User: The target is cobalt-precorrin-8 methylmutase.

Target sequence: MMGASTGQGYEIARKSREIVRELISEDISSLGPAEVAIVERIVHSTADPEYARITEFSQGFVDEALRSLRSSGGILTDIEMVRAGISHPSRCYIREPAVRELAEKRDITRAAASMEYAASQGFRGIVVIGNAPTALMKVIELTLEGLMDARAVIGVPVGFVGAAESKEALRGTEIPHMITRGPKGGTPVAVAAANALIALSKDKEV

Starting minibinder: SSWTPAETAERVAHLGALLKNREFRRFYEKSPDEGLDIDNPEQWIDYIERELAGDPALATRLMRLIRDELGAVDPEVRAVFERRLNR

Co-folded model of the target and the binder:
């Protein structure tokens, strides 16, 4: 839609971005243009300007994510709802029978087992965690042990139990990442961030 | 309002202890495809009590476990769960 759309449609979209940018201007003042684009998409998708304050990026996150997308790196999600919302081929292993078996064998959650399974299949690329703190903790473990090539992590699990802890653990690593501090996150945030990166990877004019 | 690395490690350890409990883990992941978008302790208690209305003994055990593990590092969480357990 965005490129060659009507002048009137472009002006409405441009004004919407300007309104969002004005609402969050102080919170994004230290961010680069790509990071601003990600935050604006999240705020627009959630209708929650707090995401401008709580979204954080590690140094080099966007560069590593874009490099991965441009070099045939995959996209891995922890839940189907995130996979279904992403506008690029992506994988979610949560429903694989082998994942249920692995979870039982390891005495861990199915979400965590789905990450171990993806690693065993040779996954490399961007990992998008939109729900499960235990999936994020497993990605950290696998990546730091050299068992998964997580080139960049969108770490936005949600909820009172474990989300903040897993995101703070990711924040303390050298893994390229973005997070949303505290319990906030979820599918809309994960999808918005991933789709913003996909759009940027195509060198897209808006 | 970042935790130090030591504070994060302590909180991750208590989360790990909570998740080692199989009853809690099965409850925690009941609907992984839908997620548990519950962002405060009162909503978590309401969720536990609603989902386990038919098994109040299990609900009590899970609430005690959360109080003990998460409350070890968050006095407000401990207080909320303690109050509900004493009713």
């Amino acid at each position: 839609m965005m490129g060659a759309s009507t002048g009137q449609g472009y002006e409405i979209a441009r004004k919407s971005r300007e309104i969002v940018r004005e609402l969050i201007s102080e919170d994004i003042s230290s961010l680069g243009p790509a990071e601003v684009a990600i935050v604006e998409r999240i705020v627009h998708s959630t209708a929650d300007p707090e995401y401008a304050r709580i979204t954080e990026f590690s140094q080099g996150f966007v560069d590593e994510a874009l490099r991965s997308l441009r070099s045939s790196g995959g996209i891995l999600t922890d839940i189907e709802m995130v996979r279904a919302g992403i506008s690029h081929p992506s994988r979610c292993y949560i429903r694989e029978p082998a994942v249920r078996e692995l979870a039982e064998k390891r005495d861990i959650t199915r979400a965590a087992a789905s990450m171990e399974y993806a690693a065993s299949q040779g996954f490399r690329g961007i990992v998008v965690i939109g729900n499960a703190p235990t999936a994020l903790m497993k990605v950290i473990e696998l990546t730091l042990e050299g068992l998964m090539d997580a080139r960049a992590v969108i770490g936005v699990p949600v909820g009172f139990v474990g989300a903040a802890e897993s995101k703070e653990a990711l924040r303390g690593t050298e893994i390229p990442h973005m997070i949303t501090r505290g319990p906030k996150g979820g599918t809309p945030v994960a999808v918005a961030a991933a789709n913003a990166l996909i759009a940027l990877s195509k060198d897209k004019e808006v | 309002s970042s935790w130090t690395p030591a504070e994060t490690a302590e909180r991750v350890a208590h989360l790990g202890a909570l998740l080692k409990n199989r009853e809690f883990r099965r409850f925690y992941e009941k609907s992984p495809d839908e997620g548990l978008d519950i962002d405060n302790p009162e909503q978590w208690i309401d969720y536990i009590e609603r989902e386990l209305a038919g098994d109040p003994a299990l609900a009590t055990r899970l609430m005690r476990l959360i109080r003990d593990e998460l409350g070890a590092v968050d006095p407000e969480v401990r207080a909320v769960f303690e109050r509900r357990l004493n009713r």

Advisor: Every structure and binding outcome here is predicted by computation, not measured.

User: What does Pro32Tyr do to the binder?

Advisor: Pro32Tyr gives a better predicted binder and becomes the baseline. Proline only grazes the target's Ile79 and Asn131. Tyrosine lies against target Asn131, Ala132 and Pro133 and hydrogen-bonds to the Val158 backbone, so its ring probably fills underused space.

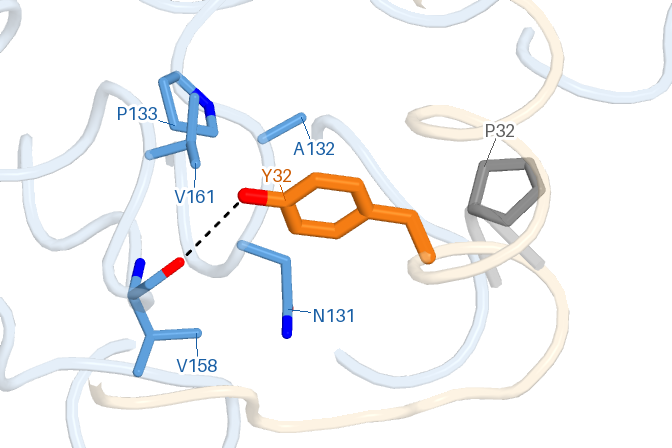
Pro32Tyr near target Asn131, Pro133 and Val158, with the old side chain gray, the new one orange and target residues blue. Here and below, any dashes link polar atoms that lie close in one sampled model; the text goes by what most predictions agree on, which may be fewer bonds.

User: And Phe24Leu?

Advisor: This is a far poorer predicted binder. Phenylalanine brushes target Val161, whereas leucine makes no lasting contact, and the binder shifts. The ring may brace the binding face.

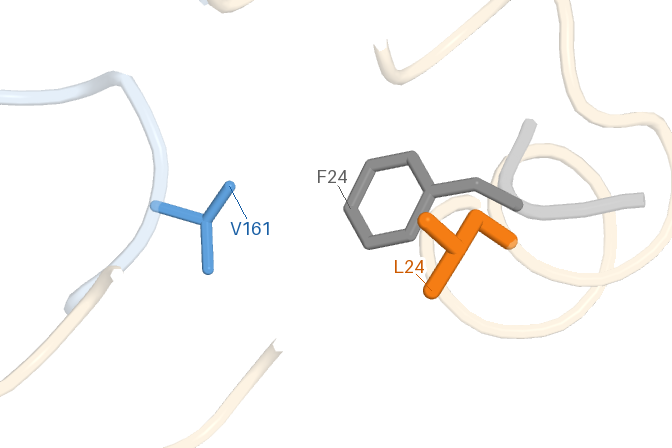
Phe24Leu beside target Val161.

User: What about Asp39Thr + Pro41Ala?

Advisor: The pair makes a better predicted binder, and both join the baseline. Aspartate skims target Gly159 and Phe160, while threonine settles against Pro183. Alanine keeps proline's contact with target Phe160. Shedding a charge may help, but neither swap can be credited alone.

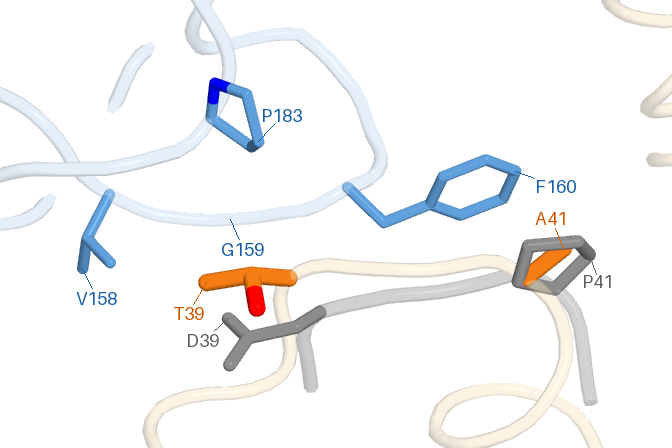
Asp39Thr + Pro41Ala with target Gly159, Phe160 and Pro183.

User: How does Arg84Phe fare?

Advisor: It is a poorer predicted binder, so arginine stays. Neither side chain touches the target consistently, and the contacts leave the result unexplained.

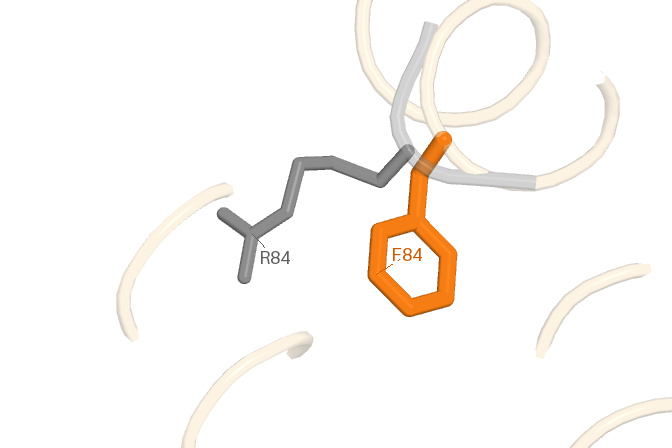
Arg84Phe, with no target residue near enough to draw.

User: What happens with Thr8Asn + Val12Tyr?

Advisor: Together they yield a poorer predicted binder. Position 8 trades the target's Glu168 and Ala169 for Glu165, while tyrosine keeps valine's partner, Met137, and adds Gly162 and Glu165. The binder's Leu15, Leu19 and Phe24 lose contacts, suggesting that these local gains disturb the neighboring fit.

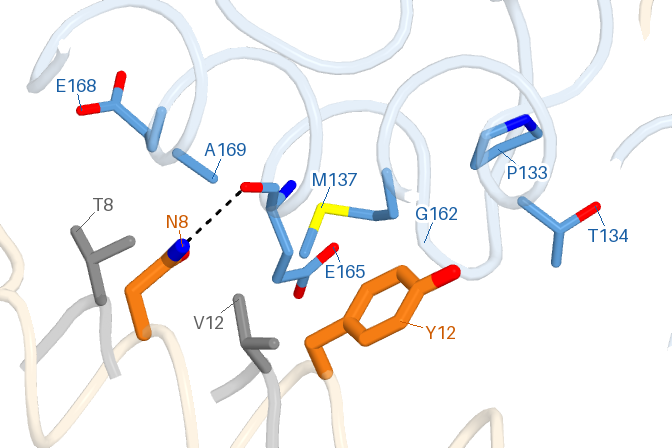
Thr8Asn + Val12Tyr among target Met137, Gly162, Glu165 and Glu168.

User: And Tyr32His?

Advisor: The result is a comparable predicted binder, and tyrosine stays. Histidine still rests on target Asn131 but gives up Ala132, Pro133 and Val158. A smaller ring apparently suffices, even without tyrosine's hydrogen bond.

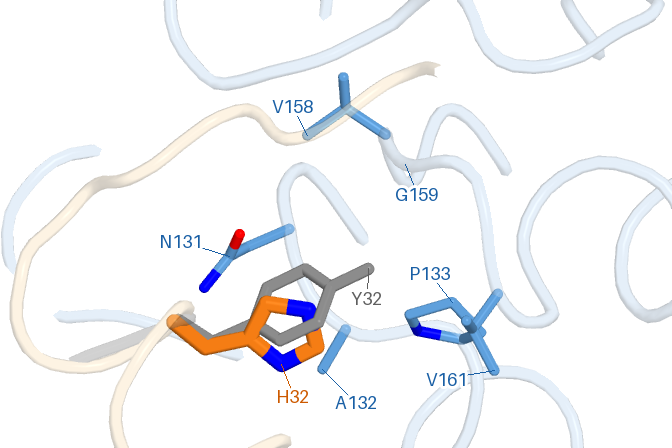
Tyr32His near target Asn131, Pro133 and Val158.

User: What does Leu70Val do?

Advisor: It produces a much poorer predicted binder. Leucine spans target Phe160 and Val161, but valine reaches only Phe160, and the binder's Leu15, Leu19 and Arg22 also lose contacts. This hydrophobic patch seems to need the longer side chain.

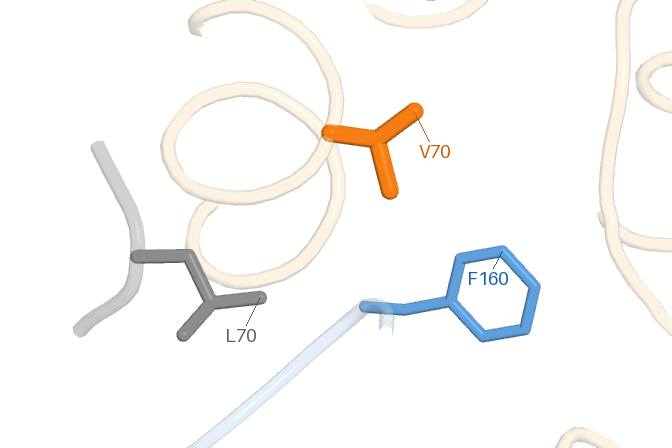
Leu70Val at target Phe160, with the old binder overlaid on the new pose.

User: How about Leu19Asn?

Advisor: That design is a poorer predicted binder. Leucine leans on target Thr134; asparagine meets Thr109 instead, and the binder's Arg22 loses its salt bridge. A polar amide probably substitutes badly for nonpolar packing here.

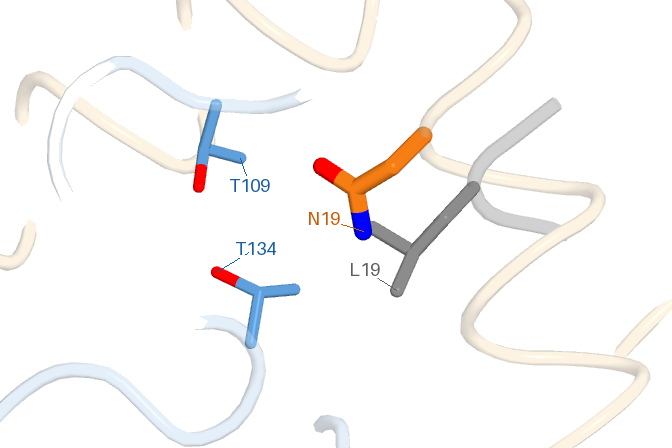
Leu19Asn with target Thr109 and Thr134.

User: And a round with Leu15Pro?

Advisor: A far poorer predicted binder results. Leucine covers target Val161 and Gly162, proline moves to Gly162 and Glu165, and the binder's Trp3 and Thr8 lose some packing. Proline lacks a backbone amide hydrogen, so it likely distorts the binder's first helix.

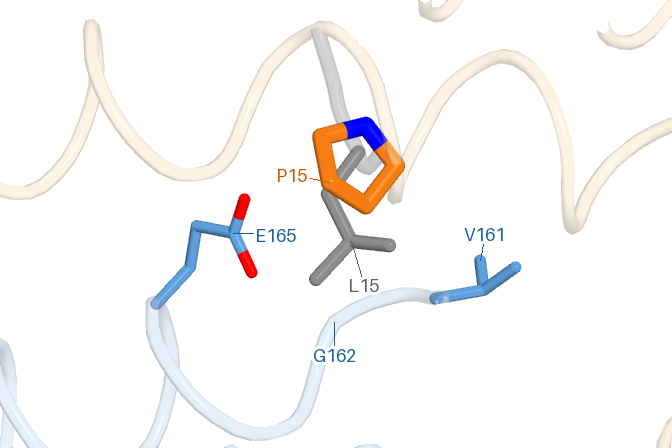
Leu15Pro beside target Val161, Gly162 and Glu165.

User: What comes of Arg25Tyr?

Advisor: It is neither a better nor a poorer predicted binder, so the baseline holds. Arginine's salt bridge to target Asp107 gives way to hydrogen bonds with the backbone of Ile108 and Thr109, which both side chains lie against. The exchange may roughly balance.

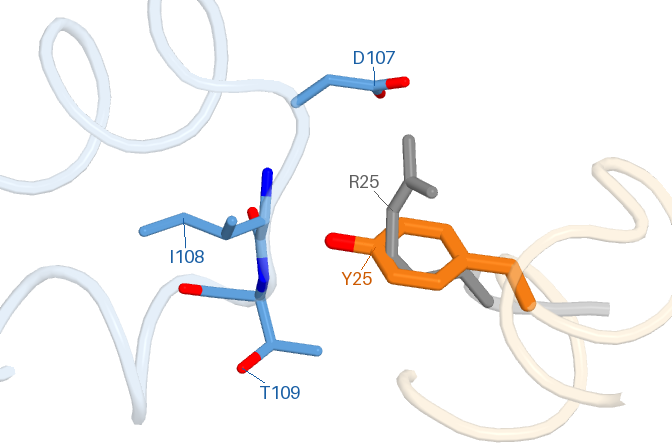
Arg25Tyr along target Asp107, Ile108 and Thr109.

User: And Trp3Phe + Val12Lys?

Advisor: This combination is a much poorer predicted binder. Phenylalanine retains the target's Glu165 and Glu168 but loses Ala164. Lysine abandons valine's contact with target Met137 and hardly reaches Ala169. A charge may suit that nonpolar spot badly, though this round cannot separate the swaps.

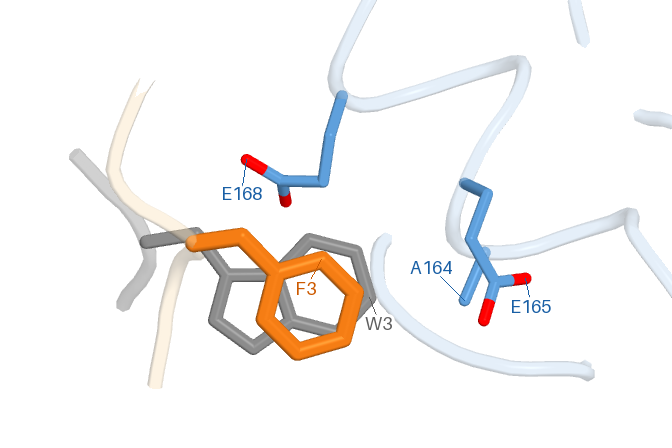
The Trp3Phe swap near target Ala164, Glu165 and Glu168.

User: What about Asp33Gln?

Advisor: As a predicted binder it is about level, and aspartate remains. The salt bridge to target Arg110 disappears and glutamine finds no regular partner, so that charge pair appears dispensable.

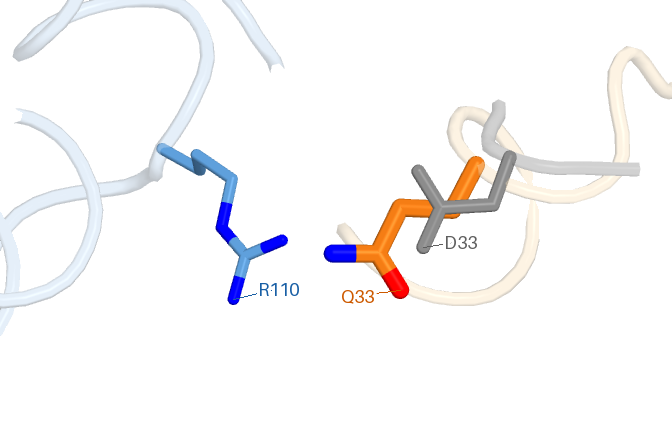
Asp33Gln near target Arg110.

User: How does Trp44Tyr compare?

Advisor: It is a better predicted binder and becomes the baseline. Both rings sit against target Phe160 and Val161. The smaller one may fit more comfortably, but the unchanged contacts do not show why.

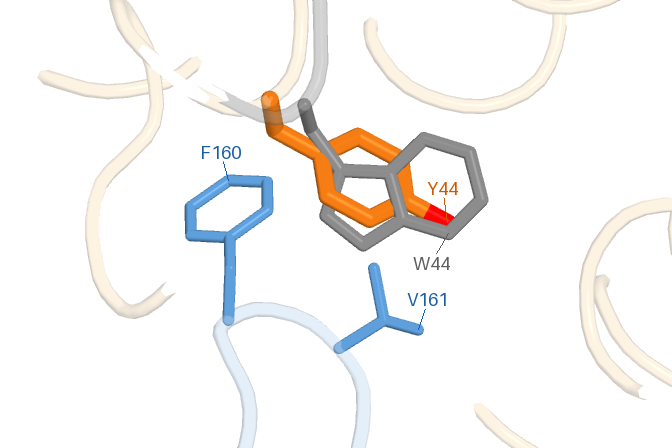
Trp44Tyr at target Phe160 and Val161.

User: And Arg22Pro + Asn40Thr?

Advisor: They give a similar predicted binder and are not kept. Proline forfeits arginine's salt bridge to target Asp107, while threonine, like asparagine, just skims Phe160. This salt bridge also looks optional.

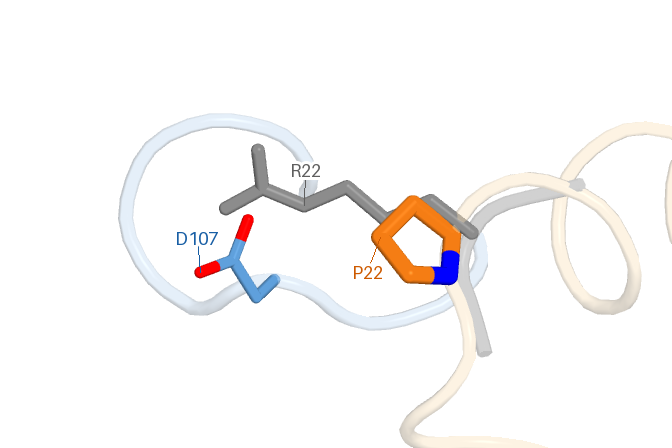
The Arg22Pro swap near target Asp107.

User: What do Leu15Phe + Tyr32His do?

Advisor: The design is a roughly equal predicted binder, leaving the baseline unchanged. Phenylalanine extends leucine's contact with target Gly162 to Pro133, Thr134 and Val161. Histidine adds hydrogen bonding to target Asn131 but releases Ala132 and Val158. Gains and losses may cancel.

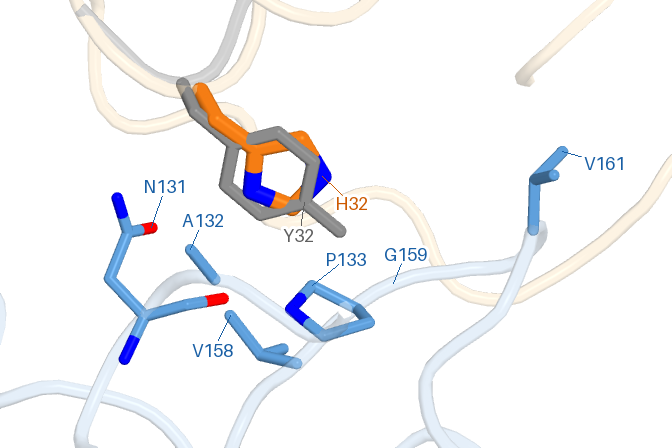
The Tyr32His swap among target Asn131, Pro133 and Val158.

User: How about Ser2Gln + Trp3Phe?

Advisor: This predicted binder is on a par with the baseline, which stays. Serine's hydrogen bond to target Arg171 is replaced by bonds to Glu168 and Gly182. Phenylalanine keeps tryptophan's target partners, Ala164, Glu165 and Glu168. That points toward lysine as the trouble in Trp3Phe + Val12Lys, without proving it.

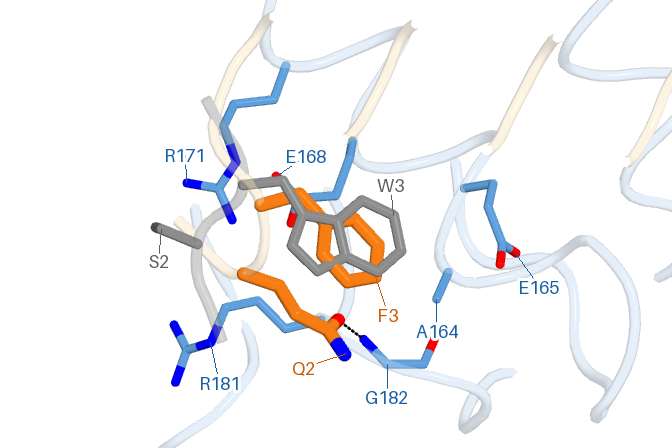
Ser2Gln + Trp3Phe with target Ala164, Glu168, Arg171 and Gly182.

User: And Thr39Glu?

Advisor: Thr39Glu makes a poorer predicted binder. Both residues touch target Pro183, but the binder's Tyr32 slips from target Asn131 and Pro133 toward Ala111 and Thr134. Given the earlier aspartate, negative charge may be unwelcome at this loop position.

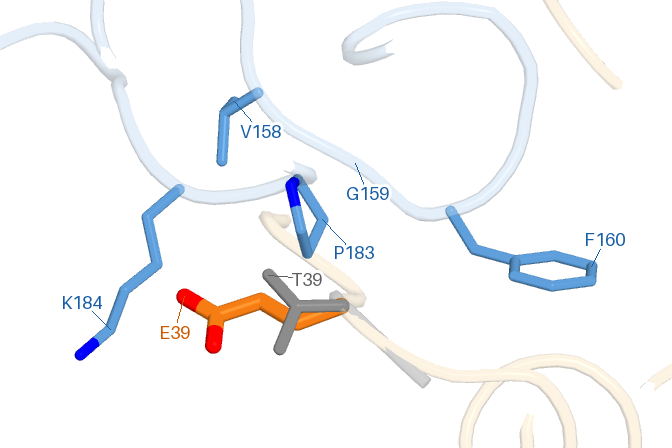
Thr39Glu near target Phe160, Pro183 and Lys184.

User: What about Thr8Val + Asp37Ala?

Advisor: The outcome is an essentially equivalent predicted binder, and neither swap is adopted. Valine matches threonine's packing against target Glu168 and Ala169, and alanine rests on Val158, which aspartate only grazes. Neither polar group seems essential.

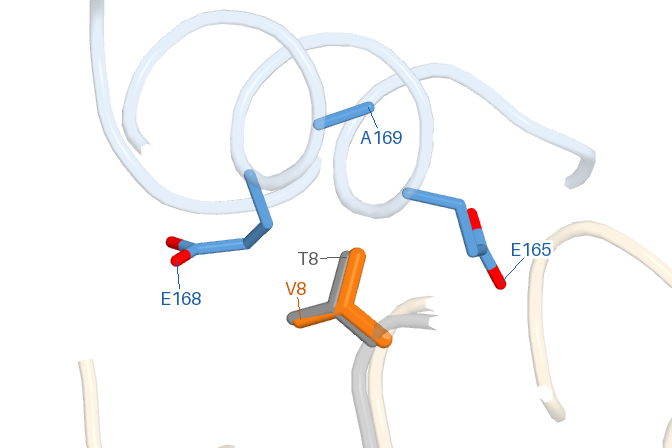
The Thr8Val swap beside target Glu165, Glu168 and Ala169.

User: How does Tyr44Ile fare?

Advisor: It is a far poorer predicted binder. Isoleucine keeps target Phe160 but loses Val161, and the binder repositions, breaking contacts made by its Leu15, Leu19 and Arg22. Since tryptophan and tyrosine each span both target residues, a broad aromatic face probably matters.

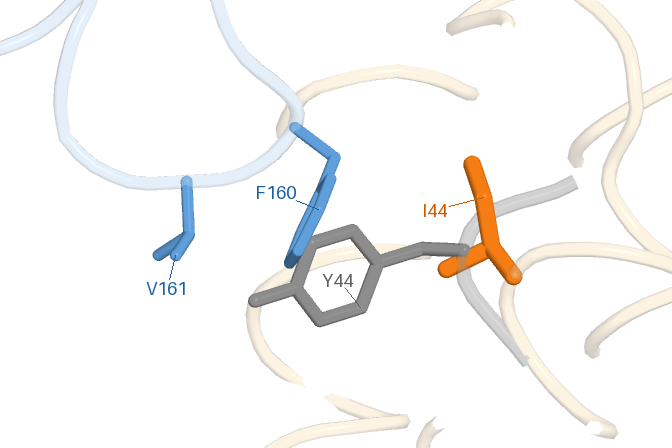
Tyr44Ile at target Phe160 and Val161.

User: Which design ranks highest overall?

Advisor: The one carrying Pro32Tyr + Asp39Thr + Pro41Ala + Trp44Tyr, a far better predicted binder than the start.

Its sequence: SSWTPAETAERVAHLGALLKNREFRRFYEKSYDEGLDITNAEQYIDYIERELAGDPALATRLMRLIRDELGAVDPEVRAVFERRLNR

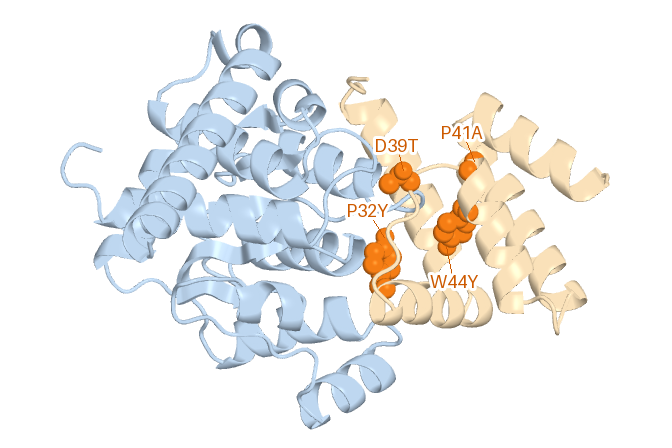
The whole final complex, with the target pale blue, the binder pale orange and side chains that differ from the start as orange spheres.

User: What does this target want from a binder?

Advisor: The predictions favor hydrophobic cover for the target's loop residues Phe160 and Val161. On the binder, that means phenylalanine at 24, leucine at 70 and an aromatic at 44, preferably tyrosine. In the modelled complex, the binder's Tyr28 and Ile38 also hydrogen-bond to that loop's backbone.

They further favor tyrosine or histidine at binder position 32, against target Asn131, and threonine at 39 together with alanine at 41. Along the binder's first helix, nonpolar residues fare best: valine at 12, leucine or perhaps phenylalanine at 15, and leucine at 19. The salt bridges from binder positions 22, 25 and 33 each appear replaceable.

The predictions argue against smaller aliphatic side chains at binder positions 24, 44 and 70, proline at 15, asparagine at 19, an acid at 39 and phenylalanine at 84. Lysine or tyrosine at 12 also looks risky, though each appears only alongside another swap.